A binder for this site on the cnidarian Spermatogenesis-associated protein 4 had to satisfy a chemically mixed surface. Aromatic rings, which are best shielded from water, lay near charged and polar groups, which give up water readily only for a suitable partner. The structures and binding effects described here all came from computation, and none was measured.

The target sequence was: MAHVLPREVLKWLQSLELSYPIHNSKRDFSNGYLIAEIFSWYYPQEIQIHMFQNGKSIESKISNWSLLQKLFNRLAFNIPKEEIDATIHCKSGAAVLLLQRIYMTLTQRSVPAFVESDIDF

The starting design, a 91-residue minibinder, was: GLTPEEKARRRAELEARLAALFRELRALAEALGYPPTPAAVVKIIPAAANPDDGPDAEDWRRLKDNPHLERFQRVKREVLRVRRALRALDR

Folding the sequences together gives this model.
């Protein structure tokens, strides 16, 4: 269940018309690019999406996530470090959990099935 | 290809264009009956794109006949075009 995006989160992502399709959420979100693109709509003056790379290399992931963590600090957007690390390493369910947090924070809506406790990566 | 100085000038032009487009989106959000804020802009995007499927069906009823909606969609597409140009410049 934690491996499938809730319908409301998926529709939200589709409405943003992101630059790359989502075929496998754990792989497609691991480098941070699509997450940066989501935030670029909400905070266009805080993030310059052209500084991010949609690449598979560890260098791309490190660069993107360094920029994202600086953004999260500026916005006081508190994501547990272990969730970020699990997403970077393509752990099962990690990207889905992270996207649910992002959805709830950015849209101020709830995800009825969201359970923060007992998620183990 | 462009020299480093030409790339820097082109980047600055595109960034200024992008800032202007986001200001226009906020003004259009106000014309559509929302606060002129980035959060309102993002709320309009899904409501305008899918009237049958949004949690904000009431927003769609407000939006669908507003003459500013078409302009909003056009400016949104221009934001995407400018972002692609910035990405291509930095390759």
């Amino acid at each position: 269940m934690a491996h499938v995006l809730p319908r409301e989160v998926l529709k939200w992502l589709q409405s943003l018309e992101l630059s790359y399709p989502i075929h496998n959420s754990k792989r497609d979100f691991s480098n941070g690019y699509l997450i940066a693109e989501i935030f670029s709509w909400y905070y266009p003056q805080e993030i310059q999406i052209h500084m991010f790379q949609n690449g598979k290399s560890i260098e791309s992931k490190i660069s993107n996530w360094s920029l994202l963590q600086k953004l999260f600090n500026r916005l006081a957007f508190n994501i547990p470090k272990e969730e970020i690390d699990a997403t970077i390493h393509c752990k099962s369910g990690a990207a889905v959990l992270l996207l649910q947090r992002i959805y709830m924070t950015l849209t101020q809506r709830s995800v009825p099935a969201f359970v923060e406790s007992d998620i183990d990566f | 290809g462009l020299t480093p100085e030409e790339k820097a000038r082109r980047r600055a032009e595109l960034e200024a264009r992008l800032a202007a487009l986001f200001r226009e989106l906020r003004a259009l959000a106000e014309a559509l009956g929302y606060p002129p804020t980035p959060a309102a802009v993002v709320k309009i995007i899904p409501a305008a794109a899918n009237p049958d499927d949004g949690p904000d069906a009431e927003d769609w009823r407000r939006l669908k006949d507003n003459p500013h909606l078409e302009r909003f969609q056009r400016v949104k597409r221009e934001v995407l075009r400018v972002r692609r140009a910035l990405r291509a410049l930095d390759r």

In the starting model, binder residues F22, V42, I45, K76, V79 and L80, drawn from helices 1, 2 and 4, gathered around the target's W41. Salt bridges joined binder D53 to target R7 and K11, binder D56 to target R109, and binder K76 to target E17, while binder R83 hydrogen-bonded to target S40. Each variant was made from the best design so far and compared with it, and every swap named below was in the binder.

For the L86Y variant, the predicted strength of binding stayed about the same. The leucine, in helix 4, had rested against target H50, and tyrosine kept that contact while adding a hydrogen bond. However, the bonds from binder E15 to H50 and from binder R87 to target Y33 disappeared, perhaps cancelling the gain. The starting design was retained.

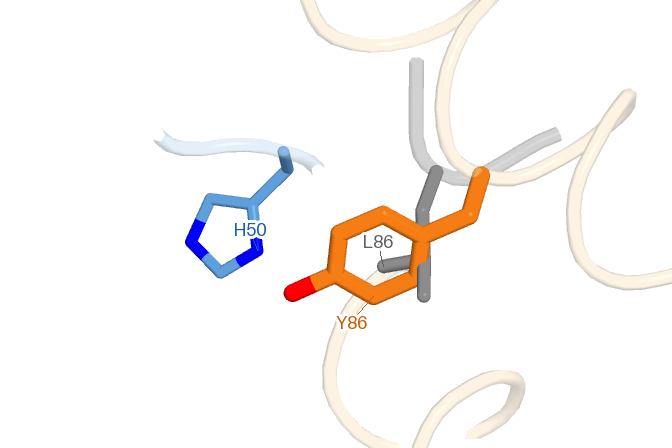
L86Y beside target H50, with the old side chain in gray, the new one in orange and the target's residues in blue. Throughout, dashed lines are the polar contacts of just the one model drawn; the description keeps to bonds found in a majority of the models.

In this model, V42M/P55E appeared to leave the binder far better at binding the target. In helix 2, methionine lay against target W41 and Y42, as valine had, but its longer, flexible side chain may have fitted the rings more closely. In helix 3, glutamate preserved the proline's contact with target R109 and added a salt bridge to it. This variant alone could not divide the credit between the swaps. Both were carried forward.

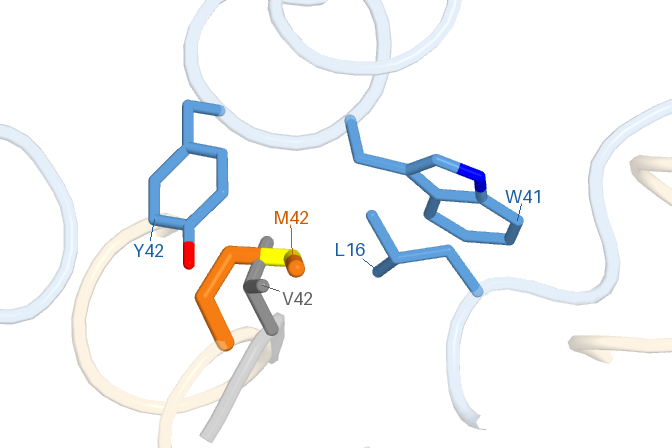
V42M with target L16, W41 and Y42.

The predicted effect of M42V on binding was strongly detrimental. This reversal left binder E55 in place and so isolated the methionine's contribution. Valine still touched target W41 and Y42, although binder D53 no longer leaned on target K11. The partners of position 42 were unchanged, which suggested that the short, branched valine filled the space beside them less well. Methionine stayed.

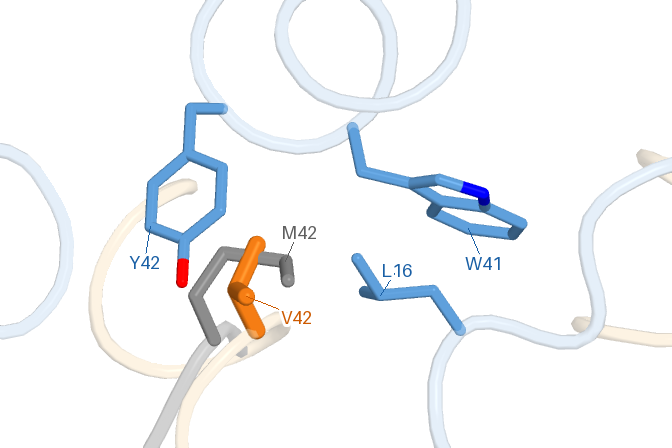
M42V with target L16, W41 and Y42.

Versus the best design so far, the P38N variant was probably the stronger binder. The proline, in helix 2, had only grazed target Y42. Asparagine hydrogen-bonded to the backbone of target W41 and Y42 and settled against target P44. Closer contact with this stretch, or release from proline's rigid geometry, may have outweighed the loss of helix 4 contacts with target I49, H50 and Y33. The design with N38 became the best so far.

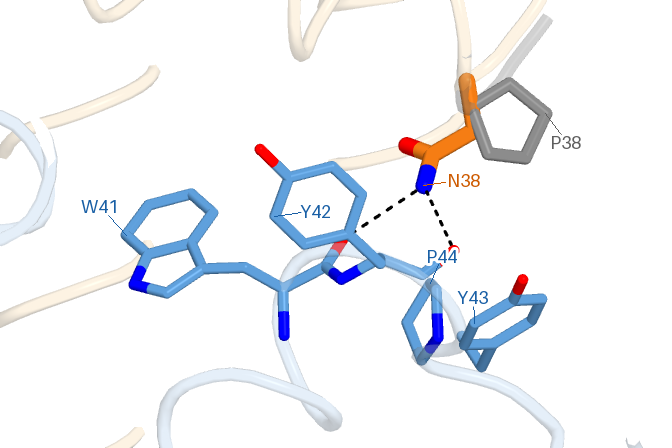
P38N with target W41, Y42, Y43 and P44.

For the M42I/D56L variant, the computed strength of binding fell sharply. Isoleucine still met target W41 and Y42, but like valine it branches close to the backbone and lacks methionine's reach. In helix 3, leucine touched target R109 but could not replace the aspartate's salt bridge. Hydrogen bonds from binder N38 and K76 to the target backbone, at W41 and S15 respectively, were also lost. Either swap could have been costly, and neither was kept.

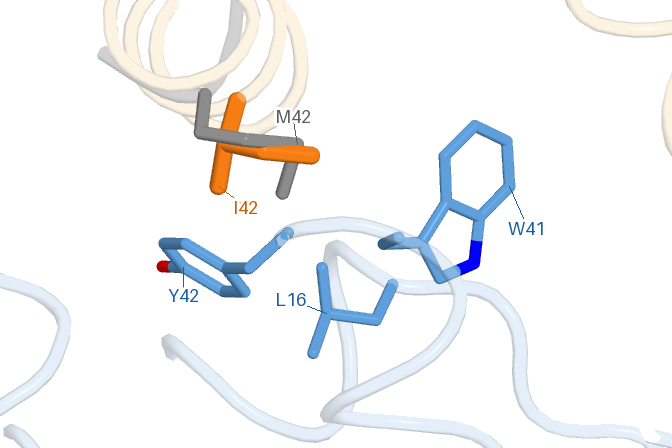
M42I with target L16, W41 and Y42.

In the model, F22D/I45T left the binder much worse at binding the target. The phenylalanine in helix 1 had covered target W41 and P44, whereas aspartate merely brushed P44. The isoleucine in helix 2 had touched target S15 and W41, whereas threonine found no lasting partner. The binder shifted on the target, and new contacts, including a salt bridge from binder R84 to target E17, did not make up the difference. Removing nonpolar cover from W41 was a likely cause, though the swaps could not be judged separately. Both were discarded.

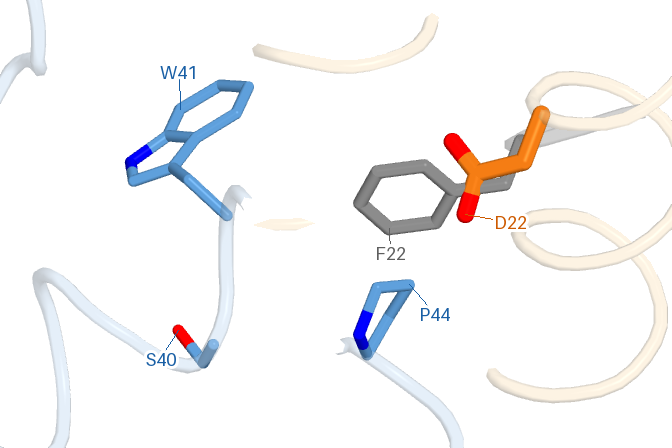
F22D with target S40, W41 and P44.

The computed effect of P46V on binding was favorable. In helix 2, proline had just reached target S15, and valine made only glancing contact with target W12, S15 and R109. Binder N38 lost its bond to the W41 backbone, and binder I45 and N50 lost contact with target S15 and K11, respectively. The contacts therefore did not explain the gain. One possibility was that valine, which has the backbone NH that proline lacks, suited the helix better. V46 was carried forward.

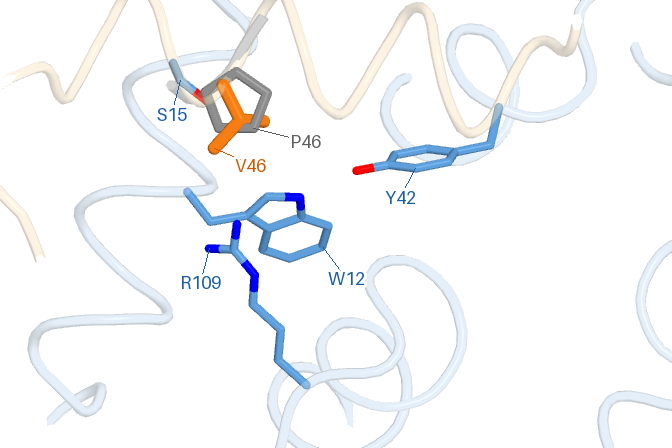
P46V with target W12, S15, Y42 and R109.

Against the best design so far, R87K was predicted to bind about equally well. The arginine, in helix 4, by now lay against target S19 and hydrogen-bonded to it. Lysine kept the bond and exchanged the close packing for a salt bridge with target E37. Either long, basic side chain seemed able to serve here, and arginine remained.

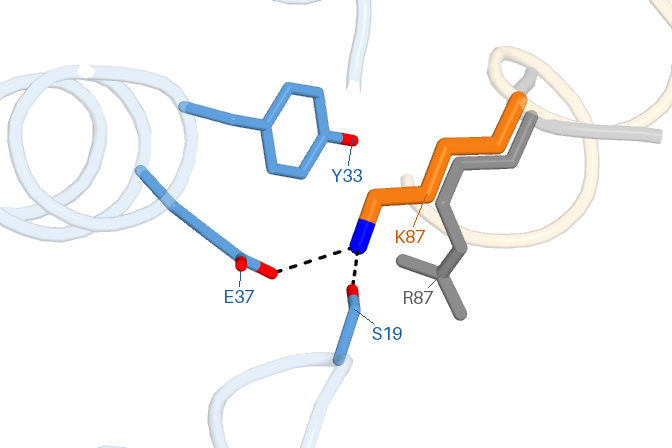
R87K with target S19, Y33 and E37.

For the I45R variant, the modelled strength of binding held roughly steady. The isoleucine in helix 2 had touched target W41. Arginine did so too, and also lay against target L16, hydrogen-bonded to its backbone and formed a salt bridge with target E17. Its hydrocarbon stem may have stood in for isoleucine, while the cost of stripping water from its charged tip offset the new bonds. The swap was not adopted.

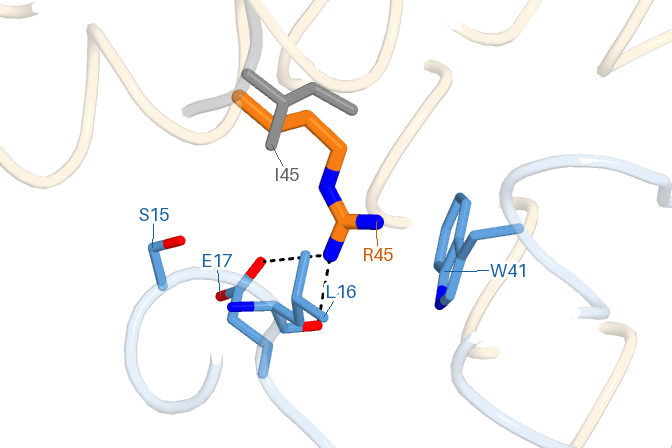
I45R with target S15, L16, E17 and W41.

In this model, F22W/N38V appeared to leave the binder no better or worse at binding. Tryptophan covered target W41 and P44, as phenylalanine had. Valine gave up the asparagine's hydrogen bond to the backbone of target Y42 but rested against Y42 and P44. Unless the swaps offset one another, that bond was dispensable, and the earlier gain at position 38 owed more to contact with P44 or to the removal of proline. The best design so far was unchanged.

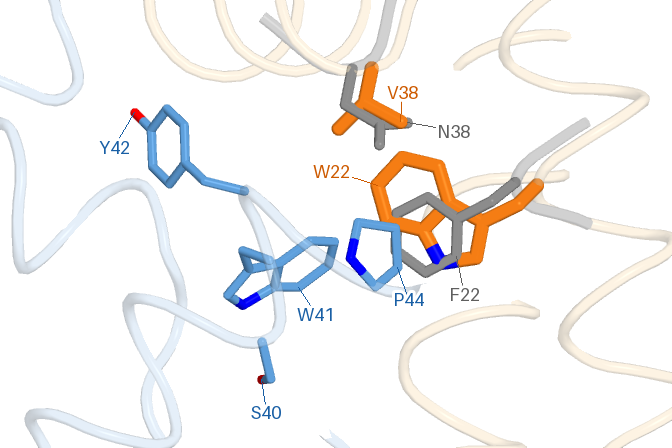
F22W/N38V with target S40, W41, Y42 and P44.

The expected effect of V46P/A49D on binding was severely detrimental. The restored proline only skimmed target S15, giving up valine's light contact with target W12 and R109. Further along helix 2, alanine had sat against S15, but aspartate made no stable contact. Binder N38 left target P44, and binder R84 replaced K76 as the partner of target E17. Proline had already fared worse at position 46, and a charge in place of the small alanine may have added to the penalty. Neither swap was retained.

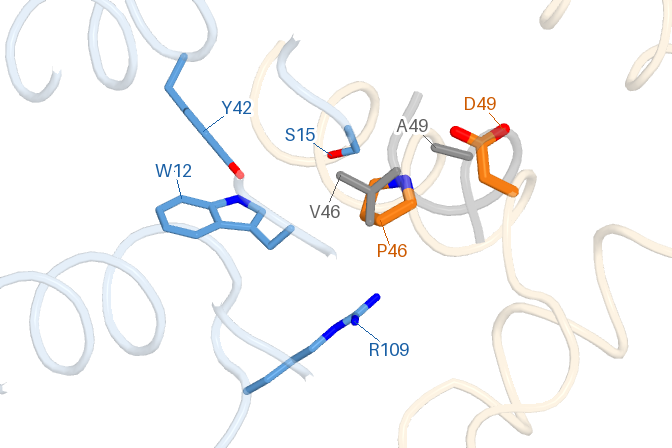
V46P/A49D with target W12, S15, Y42 and R109.

Compared with the best design so far, R11N was probably an equally good binder. The arginine, in helix 1, had lain against target H50, which the shorter asparagine scarcely reached. Binder E15 gained a hydrogen bond to H50 and may have compensated. Arginine was kept.

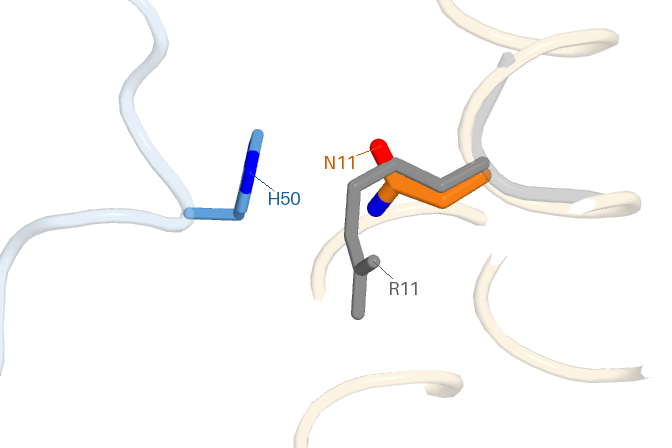
R11N with target H50.

For the R11L/R87K variant, predicted binding strength was essentially unchanged. Leucine took over the arginine's contact with target H50, and binder E15 again bonded to that histidine. Lysine at position 87 kept the hydrogen bond to target S19, this time without a salt bridge to target E37. Position 11 thus appeared not to need a charge. Neither swap was carried forward.

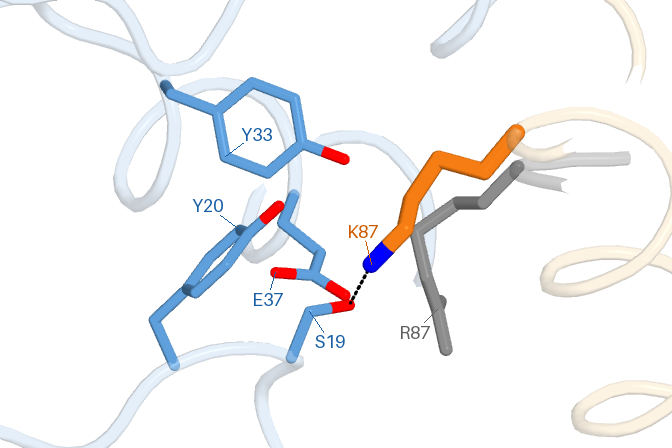
R87K with target S19, Y20, Y33 and E37.

In the model, A8E/E15R left the binder about as good at binding as before. Both positions lay in helix 1, and neither alanine nor glutamate at position 8 held any contact with the target. At position 15, glutamate had grazed target H50, whereas arginine hydrogen-bonded to the backbone of target I47 and touched target Q48. Salt bridges appeared from binder D59 to target R109 and from binder R87 to target E37, while binder N38 lost contact with target P44. The added polar contacts brought no net gain, and the pair was set aside.

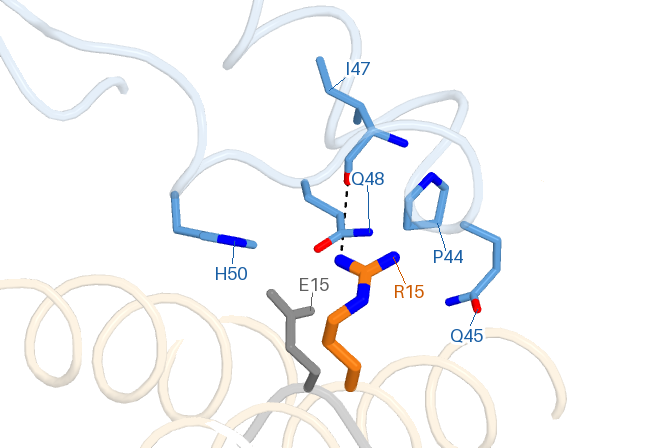
E15R with target P44, Q45, I47, Q48 and H50.

The predicted effect of F22L on binding was neutral. Leucine kept the phenylalanine's contact with target P44 but no longer reached target W41. Meanwhile, binder N38 came to rest against target Y42, and binder N50 hydrogen-bonded to target S15. An aromatic ring was apparently unnecessary at position 22 when the replacement was still nonpolar. Phenylalanine stayed.

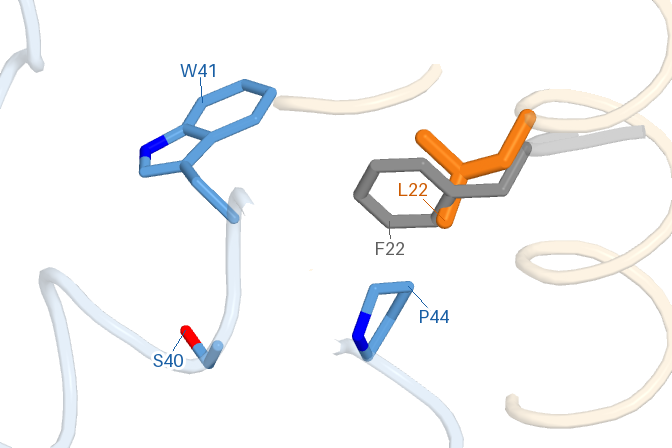
F22L with target S40, W41 and P44.

Versus the best design so far, R11Q was expected to bind about as strongly. Glutamine touched target H50, as arginine had, and also hydrogen-bonded to it, as did binder E15. As with L86Y, a new bond to this histidine brought no clear benefit, perhaps because water served it about as well. The swap was not adopted.

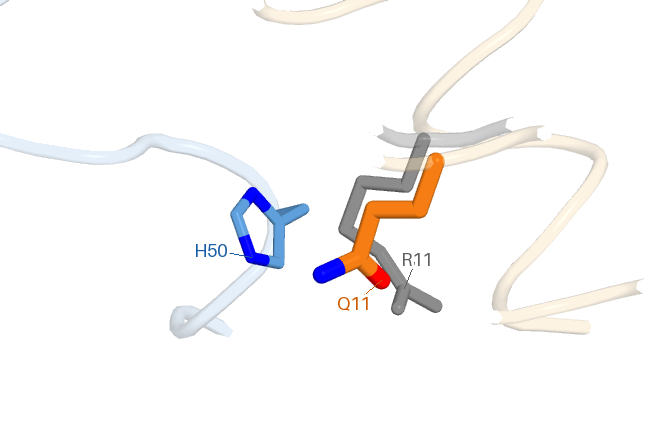
R11Q with target H50.

For the M42E/R83H variant, the predicted strength of binding dropped steeply. The binder could not be placed reliably on the target, so its new contacts were unknown. Glutamate put a charge where methionine had lain against target W41 and Y42. In helix 4, the shorter histidine replaced an arginine that had rested on target S40 and hydrogen-bonded to both its side chain and its backbone. Either change could plausibly have disrupted the interface, and both were dropped.

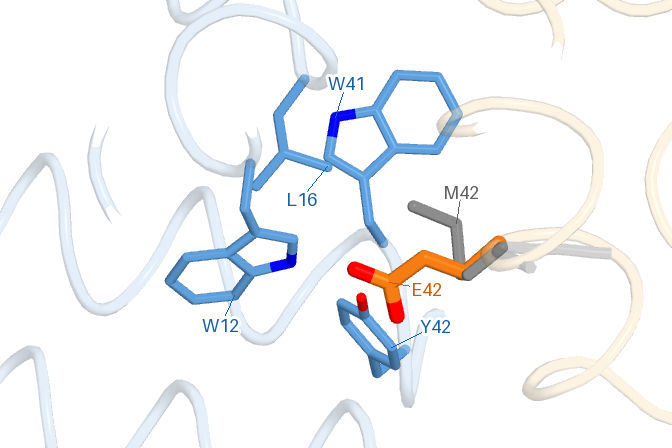
M42E with target W12, L16, W41 and Y42, with the variant laid onto the earlier design's pose.

In this model, F22W alone appeared to make the binder neither better nor worse at binding. The larger ring met target W41 and P44, just as phenylalanine had, and binder R87 gained a salt bridge to target E37. This result suggested that N38V, earlier paired with F22W, had also been roughly neutral. Phenylalanine was retained.

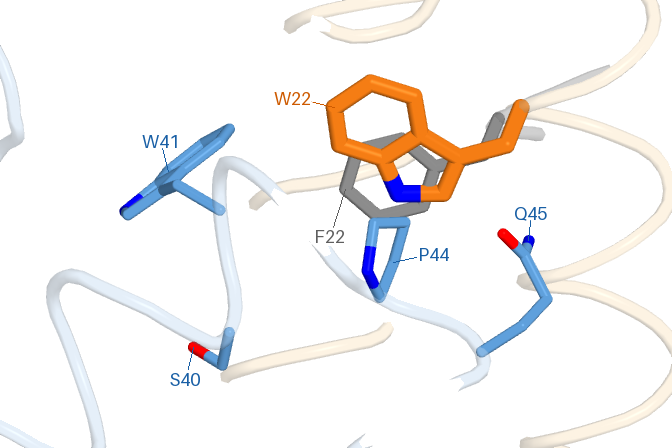
F22W with target S40, W41, P44 and Q45.

The best design overall carried P38N, V42M, P46V and P55E. It was predicted to bind far better than the starting design, and its interface was modelled with confidence.

Its sequence was: GLTPEEKARRRAELEARLAALFRELRALAEALGYPPTNAAVMKIIVAAANPDDGEDAEDWRRLKDNPHLERFQRVKREVLRVRRALRALDR

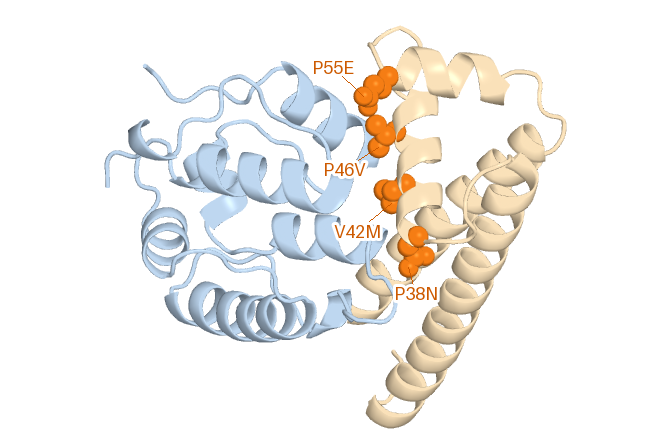
The whole final complex, with the target in pale blue, the binder in pale orange and the side chains that differ from the start as orange spheres.

Taken together, the predictions favored a nonpolar surface around target W41 and Y42, supplied by binder F22, M42, I45, V79 and L80. The clearest preference was for the long, unbranched methionine at position 42. Valine was much worse, as were the double swaps containing isoleucine or glutamate. Position 22 accepted phenylalanine, tryptophan or leucine, and position 45 accepted isoleucine or arginine, but making both short and polar was strongly disfavored. Proline was best avoided in helix 2 at position 38, where asparagine and apparently valine served, and at position 46, where valine did better.

Around this center, the favored design placed acidic binder residues D53 opposite target K11 and E55 and D56 opposite target R109. Binder K76 paired with target E17, binder R83 bonded to target S40, and the small binder A49 sat against target S15. The separate worth of these contacts was not established, but variants that included D56L, R83H or A49D fared poorly. Binder position 87 took either arginine or lysine near target S19, and position 11 tolerated charged, polar or nonpolar side chains near target H50. The predictions gave little reward for extra polar bonds at the edges, and favored close nonpolar fit at the aromatic center with complementary charges kept around it.